# Mutating a nanobody against an LppA-like lipoprotein

Target, an LppA-like lipoprotein from Saccharothrix: MLGVSLLIGLHAAWTEDDDPVPPTRAEAEAVLDETVRYARSGAYTLLCEAIADADATCRNLVESARQSGWAPTQDRPEVVGVRRSGLSTVLELRGTRTDGSTFTSDFAVVRDHRGLRGSTPIYWSGVTIVS

Starting nanobody (both chains numbered sequentially, without an antibody numbering scheme): QVQLQESGGGLVQAGGSLRLSCAGSGRTSSTSILAWFRQAPGKEREFVSSIKLSDGDTVYRDSVKGRFTIARDNAANAVYLQMNSLKPEDTAVYYCAALNRLDYKLYWGQGTQVTVSS

This is the structural model for those sequences.
């Protein structure tokens, strides 16, 4: 084992398994729950800032959904499946929009240096993840 | 931790105006967005307006666009909501909220009652 200076460096690398662990289903569902709280209140800009791993992409999805006349209902969408996609945990969602249309979407949650983040948090937009 | 204190609520006749204020204290430097929400009796708390502190970008709920204006007061470390052309449907408890950019959580004020009589 190297000296104290390297041990301090290894203390920073104490988390030295740098491979991130995908979020558990419970962790992904907790992110979904927080996302639903923002969506229920109509606070979409806050949703993107608080939840999304990429704010600009999130805001674009919000605008696209708005231009389509799509808004989420007060209901939590149904989780109909769970899968892993790379380092993401993906909740497969099904639900209904306020205009009566239905959606299926992939709600992907990742872990990064900021904590748990949503990659596709605008679940009423109907985004699905390929690959 | 930021602490938020709303003021300016009250009773006003339809068509009137009110100005709500939200003063921040404590850890205000980590706030990224200041927002107003409202909650009418028996209804879900709903978004009204927000301002992003870094660039001044504002967002409004559709039903208040053109009637409400959010603005910050840099000298007072505060944000206000100017509410014009008030309607009975605007009756609610109004809450100030701050989004913290470090932990990504909303921090809430205590609320101020706005009542718009017909």
């Amino acid at each position: 084992m190297l000296g104290v200076s390297l041990l301090i460096g290894l203390h920073a690398a104490w988390t030295e398994d740098d491979d991130p662990v995908p979020p558990t289903r419970a962790e992904a569902e907790a992110v979904l729950d927080e996302t639903v709280r923002y969506a229920r209140s109509g606070a979409y800009t806050l949703l993107c800032e608080a939840i999304a791993d990429a704010d600009a992409t999130c805001r674009n999805l919000v605008e696209s959904a708005r231009q389509s006349g799509w808004a989420p209902t007060q209901d939590r969408p149904e989780v109909v499946g769970v899968r892993r996609s790379g380092l993401s945990t993906v909740l497969e969602l099904r639900g209904t929009r306020t205009d009566g249309s239905t959606f299926t979407s992939d709600f992907a949650v990742v872990r990064d240096h900021r904590g748990l983040r949503g990659s596709t948090p605008i679940y009423w937009s109907g985004v699905t993840i390929v690959s | 931790q930021v602490q938020l204190q709303e003021s300016g609520g009250g009773l006003v006749q339809a068509g009137g105006s009110l100005r709500l204020s939200c003063a921040g204290s404590g850890r205000t430097s980590s706030t990224s967005i200041l927002a107003w929400f409202r909650q009418a009796p028996g209804k879900e708390r709903e978004f009204v307006s927000s301002i992003k502190l870094s660039d001044g970008d504002t967002v409004y709920r559709d039903s208040v666009k053109g009637r409400f204006t959010i603005a910050r007061d840099n000298a007072a470390n505060a944000v206000y909501l100017q509410m014009n052309s008030l309607k009975p449907e605007d009756t609610a408890v109004y809450y100030c909220a701050a989004l913290n950019r470090l932990d990504y959580k909303l921090y809430w004020g205590q609320g101020t009652q706005v009542t718009v009589s017909s």

Every structure here is computed, and each verdict on binding comes from those models rather than from measurement.

## Step 1: Tyr104Glu and Leu106Ile

Glutamate in place of Tyr104 and isoleucine in place of Leu106, both in CDR3, were predicted to be very harmful. Tyr104 had rested against the target's Ala50, Arg114 and Arg117, and Leu106 against its Tyr38. The variant had no reliable pose, so nearby arginines were apparently not enough to make an acid work in this pair.

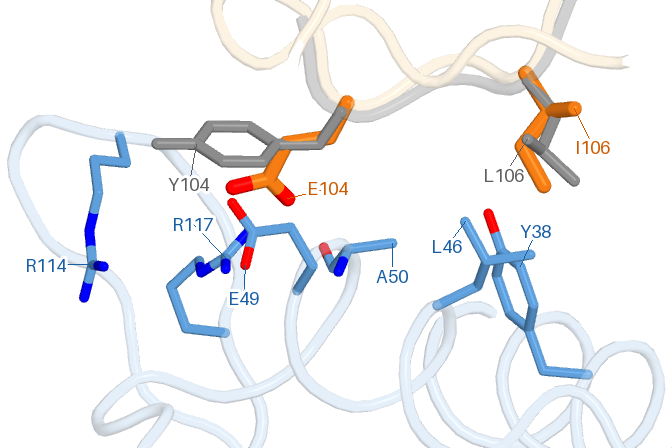
Tyr104Glu and Leu106Ile overlaid on the earlier pose near target Tyr38, Ala50, Arg114 and Arg117, with old side chains gray, new ones orange and target residues blue. Throughout, dashed lines are the polar contacts of just the one model drawn; a bond that most other predictions lack is treated as absent in the text.

## Step 2: Ser32Tyr and Tyr104Asp

Tyrosine in place of Ser32 in CDR1, with aspartate in place of Tyr104, was also predicted to do great harm. Ser32 had only grazed the target's Glu49. No convincing complex emerged, and either the added bulk at 32 or the lost ring at 104 could have been responsible.

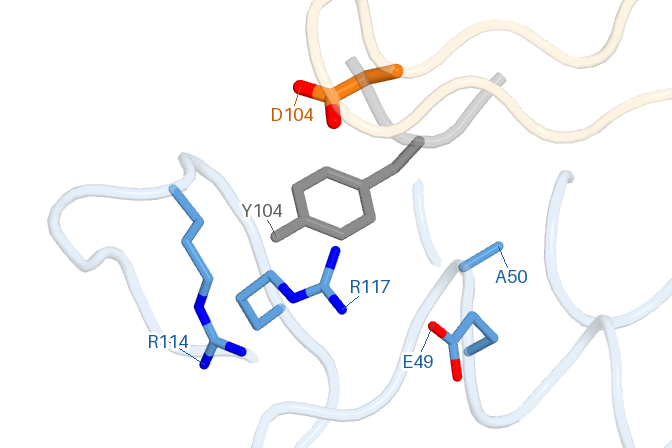
Tyr104Asp overlaid on the earlier pose near target Ala50, Arg114 and Arg117.

## Step 3: Ile33Lys and Tyr104Asp

Lysine in place of Ile33 in CDR1, again with aspartate in place of Tyr104, was predicted to be severely harmful. Ile33 had lain against the target's Leu46 and Glu49. Both mutations traded packing surface for charge, and the binder could no longer be placed with confidence.

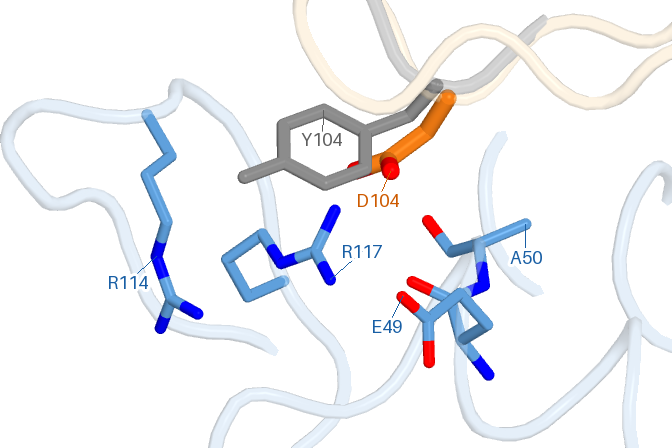
Tyr104Asp overlaid on the earlier pose beside target Glu49, Ala50, Arg114 and Arg117.

## Step 4: Lys105Gly

Glycine in place of Lys105 in CDR3 proved very harmful in the prediction. The lysine had no consistent target contact, so contacts do not explain why the pose became uncertain. Glycine's flexibility may have loosened the loop between residues 104 and 106.

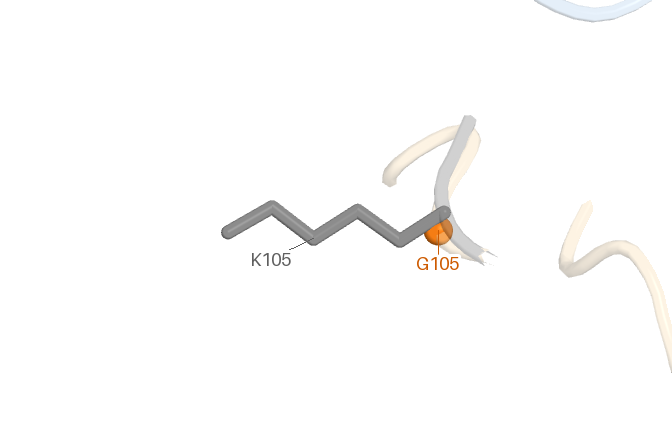
Lys105Gly overlaid on the earlier pose, with no target residue close enough to draw.

## Step 5: Asp57Arg and Leu99Tyr

Great harm was predicted for arginine in place of Asp57 in CDR2 together with tyrosine in place of Leu99 in CDR3. Asp57 had brushed the target's Arg59, while Leu99 sat against its Leu46, Glu49 and Ala50. Charge repulsion or crowding by the ring could each account for the lack of a dependable pose.

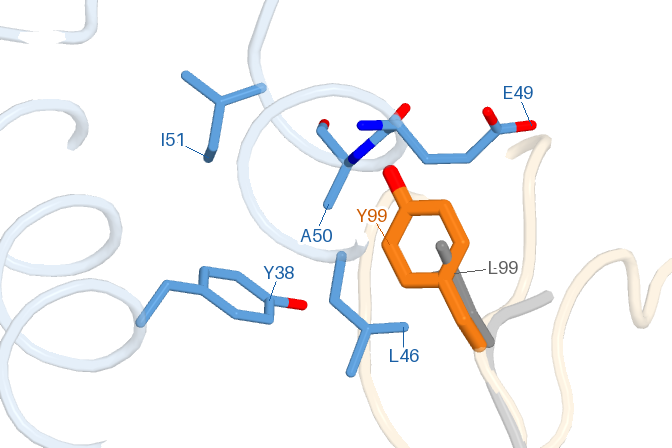
Leu99Tyr overlaid on the earlier pose near target Leu46, Glu49 and Ala50.

## Step 6: Ser32Lys

Lysine in place of Ser32 was predicted to be helpful, and this variant became the incumbent. Where the short serine had scarcely reached the target's Glu49, lysine formed a salt bridge. Its length and positive charge probably let it use an acid at the edge of serine's reach.

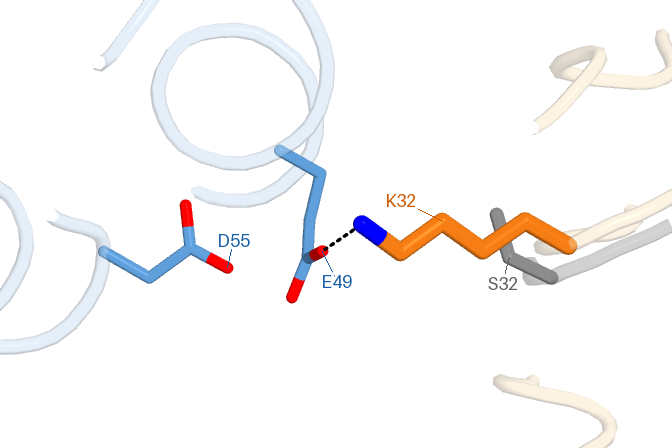
Ser32Lys with target Glu49 and Asp55.

## Step 7: Leu106Tyr

Tyrosine in place of Leu106 was predicted to be highly harmful. Leucine had nestled against the target's Tyr38, and this mutation alone left no trustworthy pose. The site may lack room for a larger, rigid, hydroxyl-bearing ring.

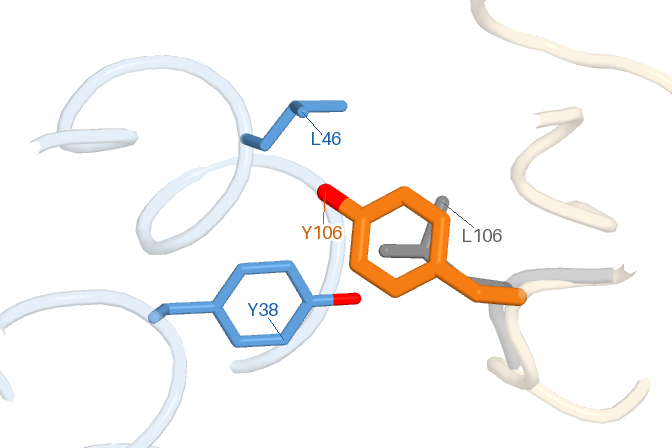
Leu106Tyr overlaid on the earlier pose near target Tyr38 and Leu46.

## Step 8: Asp103Glu

Glutamate in place of Asp103 in CDR3 was predicted to help and was carried forward. Aspartate had made no lasting contact, and glutamate only skimmed the target's Ala50, but contacts changed elsewhere. The binder's Lys32 gained a hydrogen bond to the backbone of target Glu49, Leu102 met target Arg114, and Tyr104 left that arginine and reached target Val31. The binder's Phe47 and Leu99 lost contact with target Gly42 and Leu46, respectively. The benefit probably came from the loop settling differently.

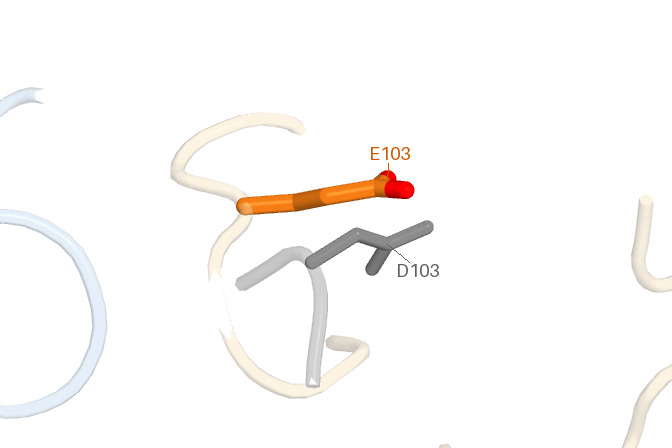
Asp103Glu, with no target residue close enough to draw.

## Step 9: Tyr104Ile

Isoleucine in place of Tyr104 was predicted to be harmless but no improvement, so the incumbent stayed. Tyrosine by now lay against the target's Val31, Glu34, Ile51 and Leu116, with a backbone hydrogen bond to its Tyr38. Isoleucine kept all but the Leu116 contact, suggesting that this largely hydrophobic patch did not require an aromatic ring.

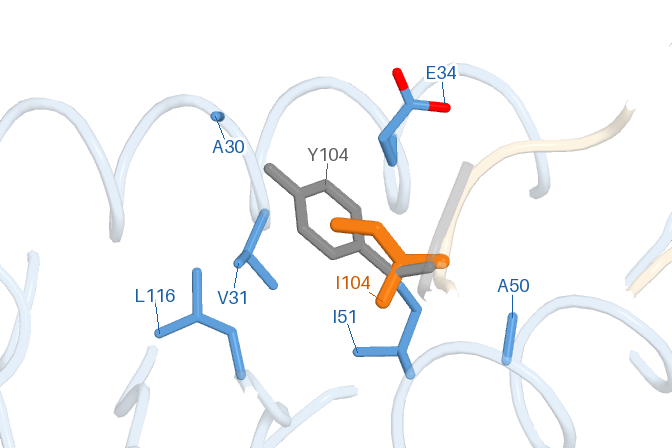
Tyr104Ile with target Val31, Glu34, Ile51 and Leu116.

## Step 10: Asp57Glu and Tyr104Ile

Glutamate in place of Asp57, combined with isoleucine in place of Tyr104, was predicted to be helpful, and both entered the incumbent. Ile104 made the same contacts as in step 9, where it was neutral, which points to Glu57 or the pairing. Both acids formed a salt bridge with the target's Arg59, and glutamate also came near the like-charged target Glu49. The contacts do not explain the gain, though extra reach may have eased the bridge's geometry.

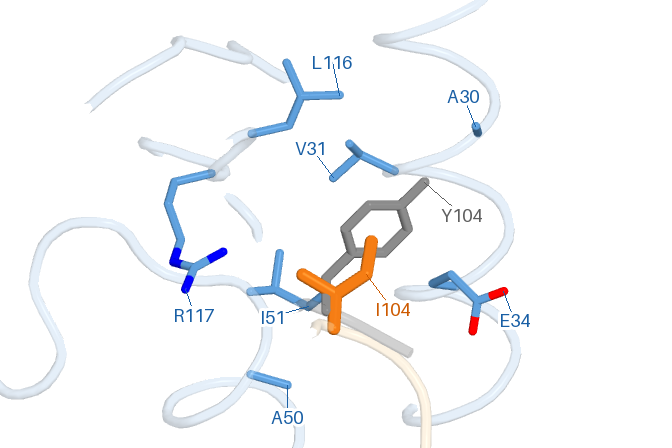
Tyr104Ile among target Val31, Glu34, Ile51, Leu116 and Arg117.

## Step 11: Lys52Asn and Ile104Gln

Asparagine in place of Lys52 in CDR2 and glutamine in place of Ile104 were together predicted to be very harmful. Lys52 had leaned on the target's Glu49 and formed a salt bridge that neutral asparagine cannot make. Glutamine put a polar group where isoleucine had met target Val31 and Ile51. Either could explain why no credible pose remained.

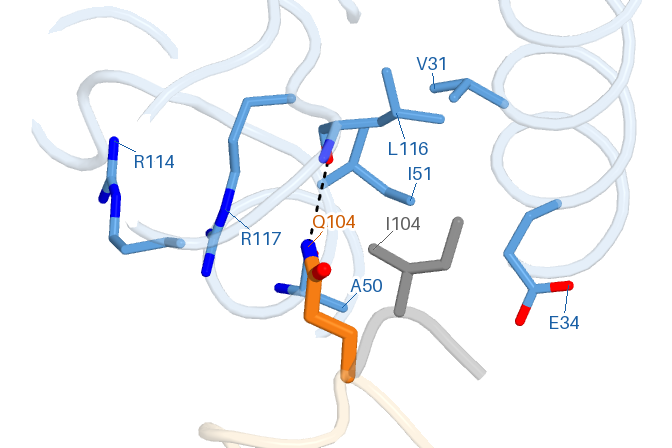
Ile104Gln near target Val31, Glu34 and Ile51.

## Step 12: Ala35Asn

For asparagine in place of Ala35 in CDR1, the prediction was severe harm. Alanine had lightly touched the target's Leu46, whereas asparagine found no stable partner. The binder shifted, losing Lys52's packing against target Glu49 and Glu57's salt bridge with target Arg59. A larger polar group perhaps fitted poorly here and disturbed its neighbors.

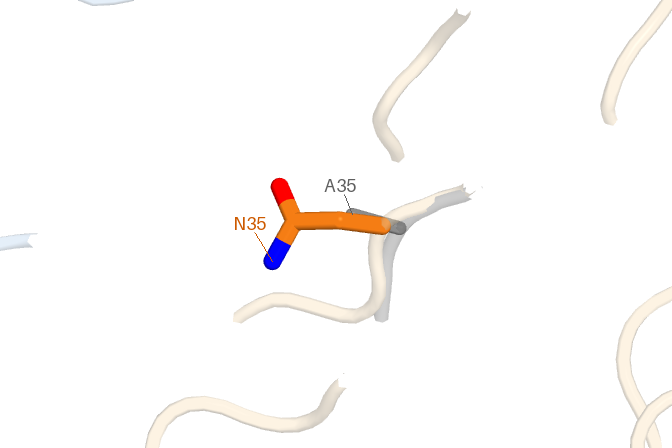
Ala35Asn with the old binder overlaid on the new pose and no target residue close enough to draw.

## Step 13: Leu102Val and Leu106Ile

Valine in place of Leu102 and isoleucine in place of Leu106 were predicted to be strongly harmful. These CDR3 leucines had touched the target's Arg114 and Tyr38, respectively, and the variant could not be positioned reliably. Both replacements branch close to the backbone, which may have strained the loop. Ile106 also appeared in step 1 but was never tested alone.

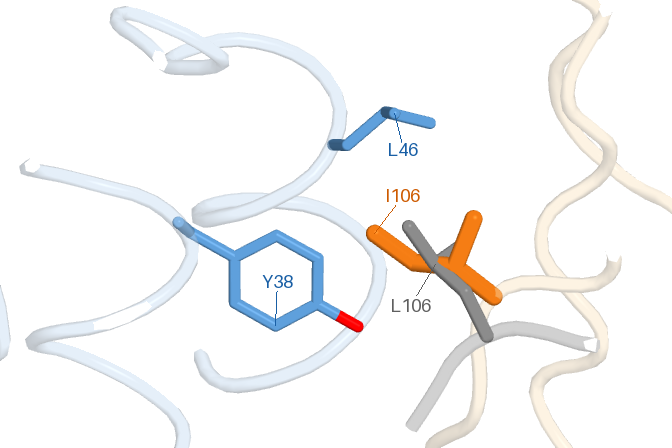
Leu106Ile with target Tyr38 and Leu46.

## Step 14: Glu57Phe and Ile104Val

Phenylalanine in place of Glu57, with valine in place of Ile104, was predicted to be harmful. Phenylalanine gave up the salt bridge to the target's Arg59 and found nothing in return. The shorter valine kept its contacts with target Glu34, Ile51 and Tyr38 but missed Val31. The binder's Lys52 also stopped packing against target Glu49, so several losses may have contributed.

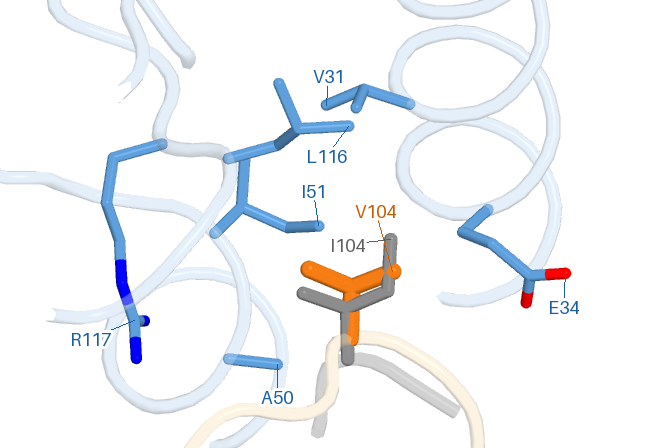
Ile104Val with target Val31, Glu34 and Ile51.

## Step 15: Leu102Tyr

Tyrosine in place of Leu102 was predicted to be harmless, with no gain, and the incumbent kept leucine. Both side chains lay against the target's Arg114, suggesting room for either a chain or a ring.

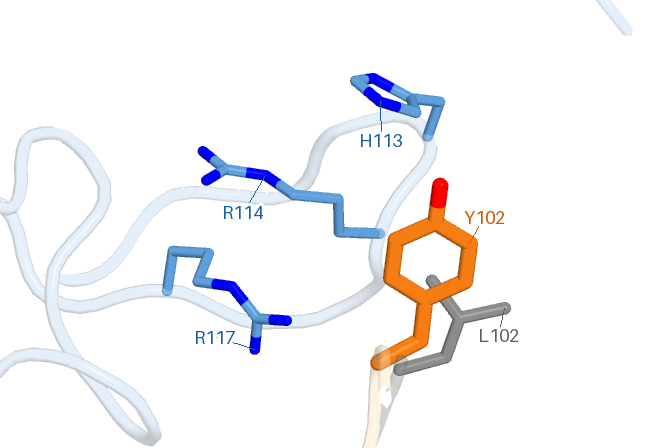
Leu102Tyr with target His113, Arg114 and Arg117.

## Step 16: Leu99Arg

Arginine in place of Leu99 was predicted to be harmful. Leucine had rested on the target's Glu49 and Ala50. Arginine kept the Ala50 contact and formed a salt bridge with Glu49, but the binder's Lys52 lost its bridge and packing there, and Lys32 lost its hydrogen bond to that residue's backbone. The new charge seems to have competed for an acid that was already well served.

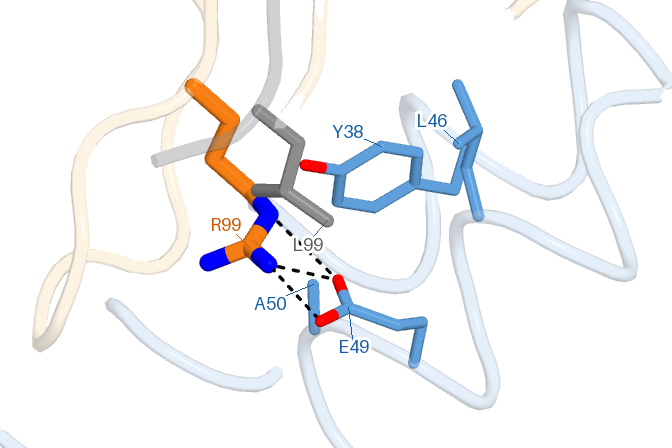
Leu99Arg with target Leu46, Glu49 and Ala50.

## The final design

The best design was the incumbent from step 10, carrying Ser32Lys, Asp57Glu, Asp103Glu and Tyr104Ile. It had a confidently modelled interface and was predicted to bind far better than the start.

Final sequence: QVQLQESGGGLVQAGGSLRLSCAGSGRTSSTKILAWFRQAPGKEREFVSSIKLSDGETVYRDSVKGRFTIARDNAANAVYLQMNSLKPEDTAVYYCAALNRLEIKLYWGQGTQVTVSS

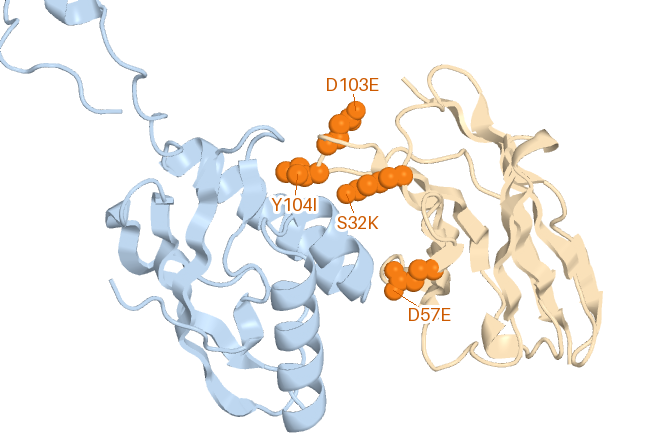
The whole final complex, with the target pale blue, the binder pale orange and side chains that differ from the start as orange spheres.

## What this target wants from a binder

The predictions favor binder lysines at 32 and 52 around the target's Glu49, and an acid at 57, preferably glutamate, facing its Arg59. They also favor glutamate at 103, probably for loop shape.

The preferred packing is largely hydrophobic. Binder position 104 takes isoleucine or tyrosine against target Val31, Glu34 and Ile51, and 102 takes leucine or tyrosine against target Arg114. Leucine suits 99, beside target Glu49 and Ala50, and 106, beside target Tyr38. The binder's unchanged Ile33, Phe37 and Phe47 cover target Leu46, with Phe47 also bonding backbone to backbone with target Ser41, while the binder's Val59 meets target Thr45.

Single mutations argue against asparagine at binder position 35, arginine at 99, tyrosine at 106 and glycine at 105, where lysine ended up against target Glu34. Acids or glutamine at 104 and isoleucine at 106 are also suspect, though they were tested only in pairs.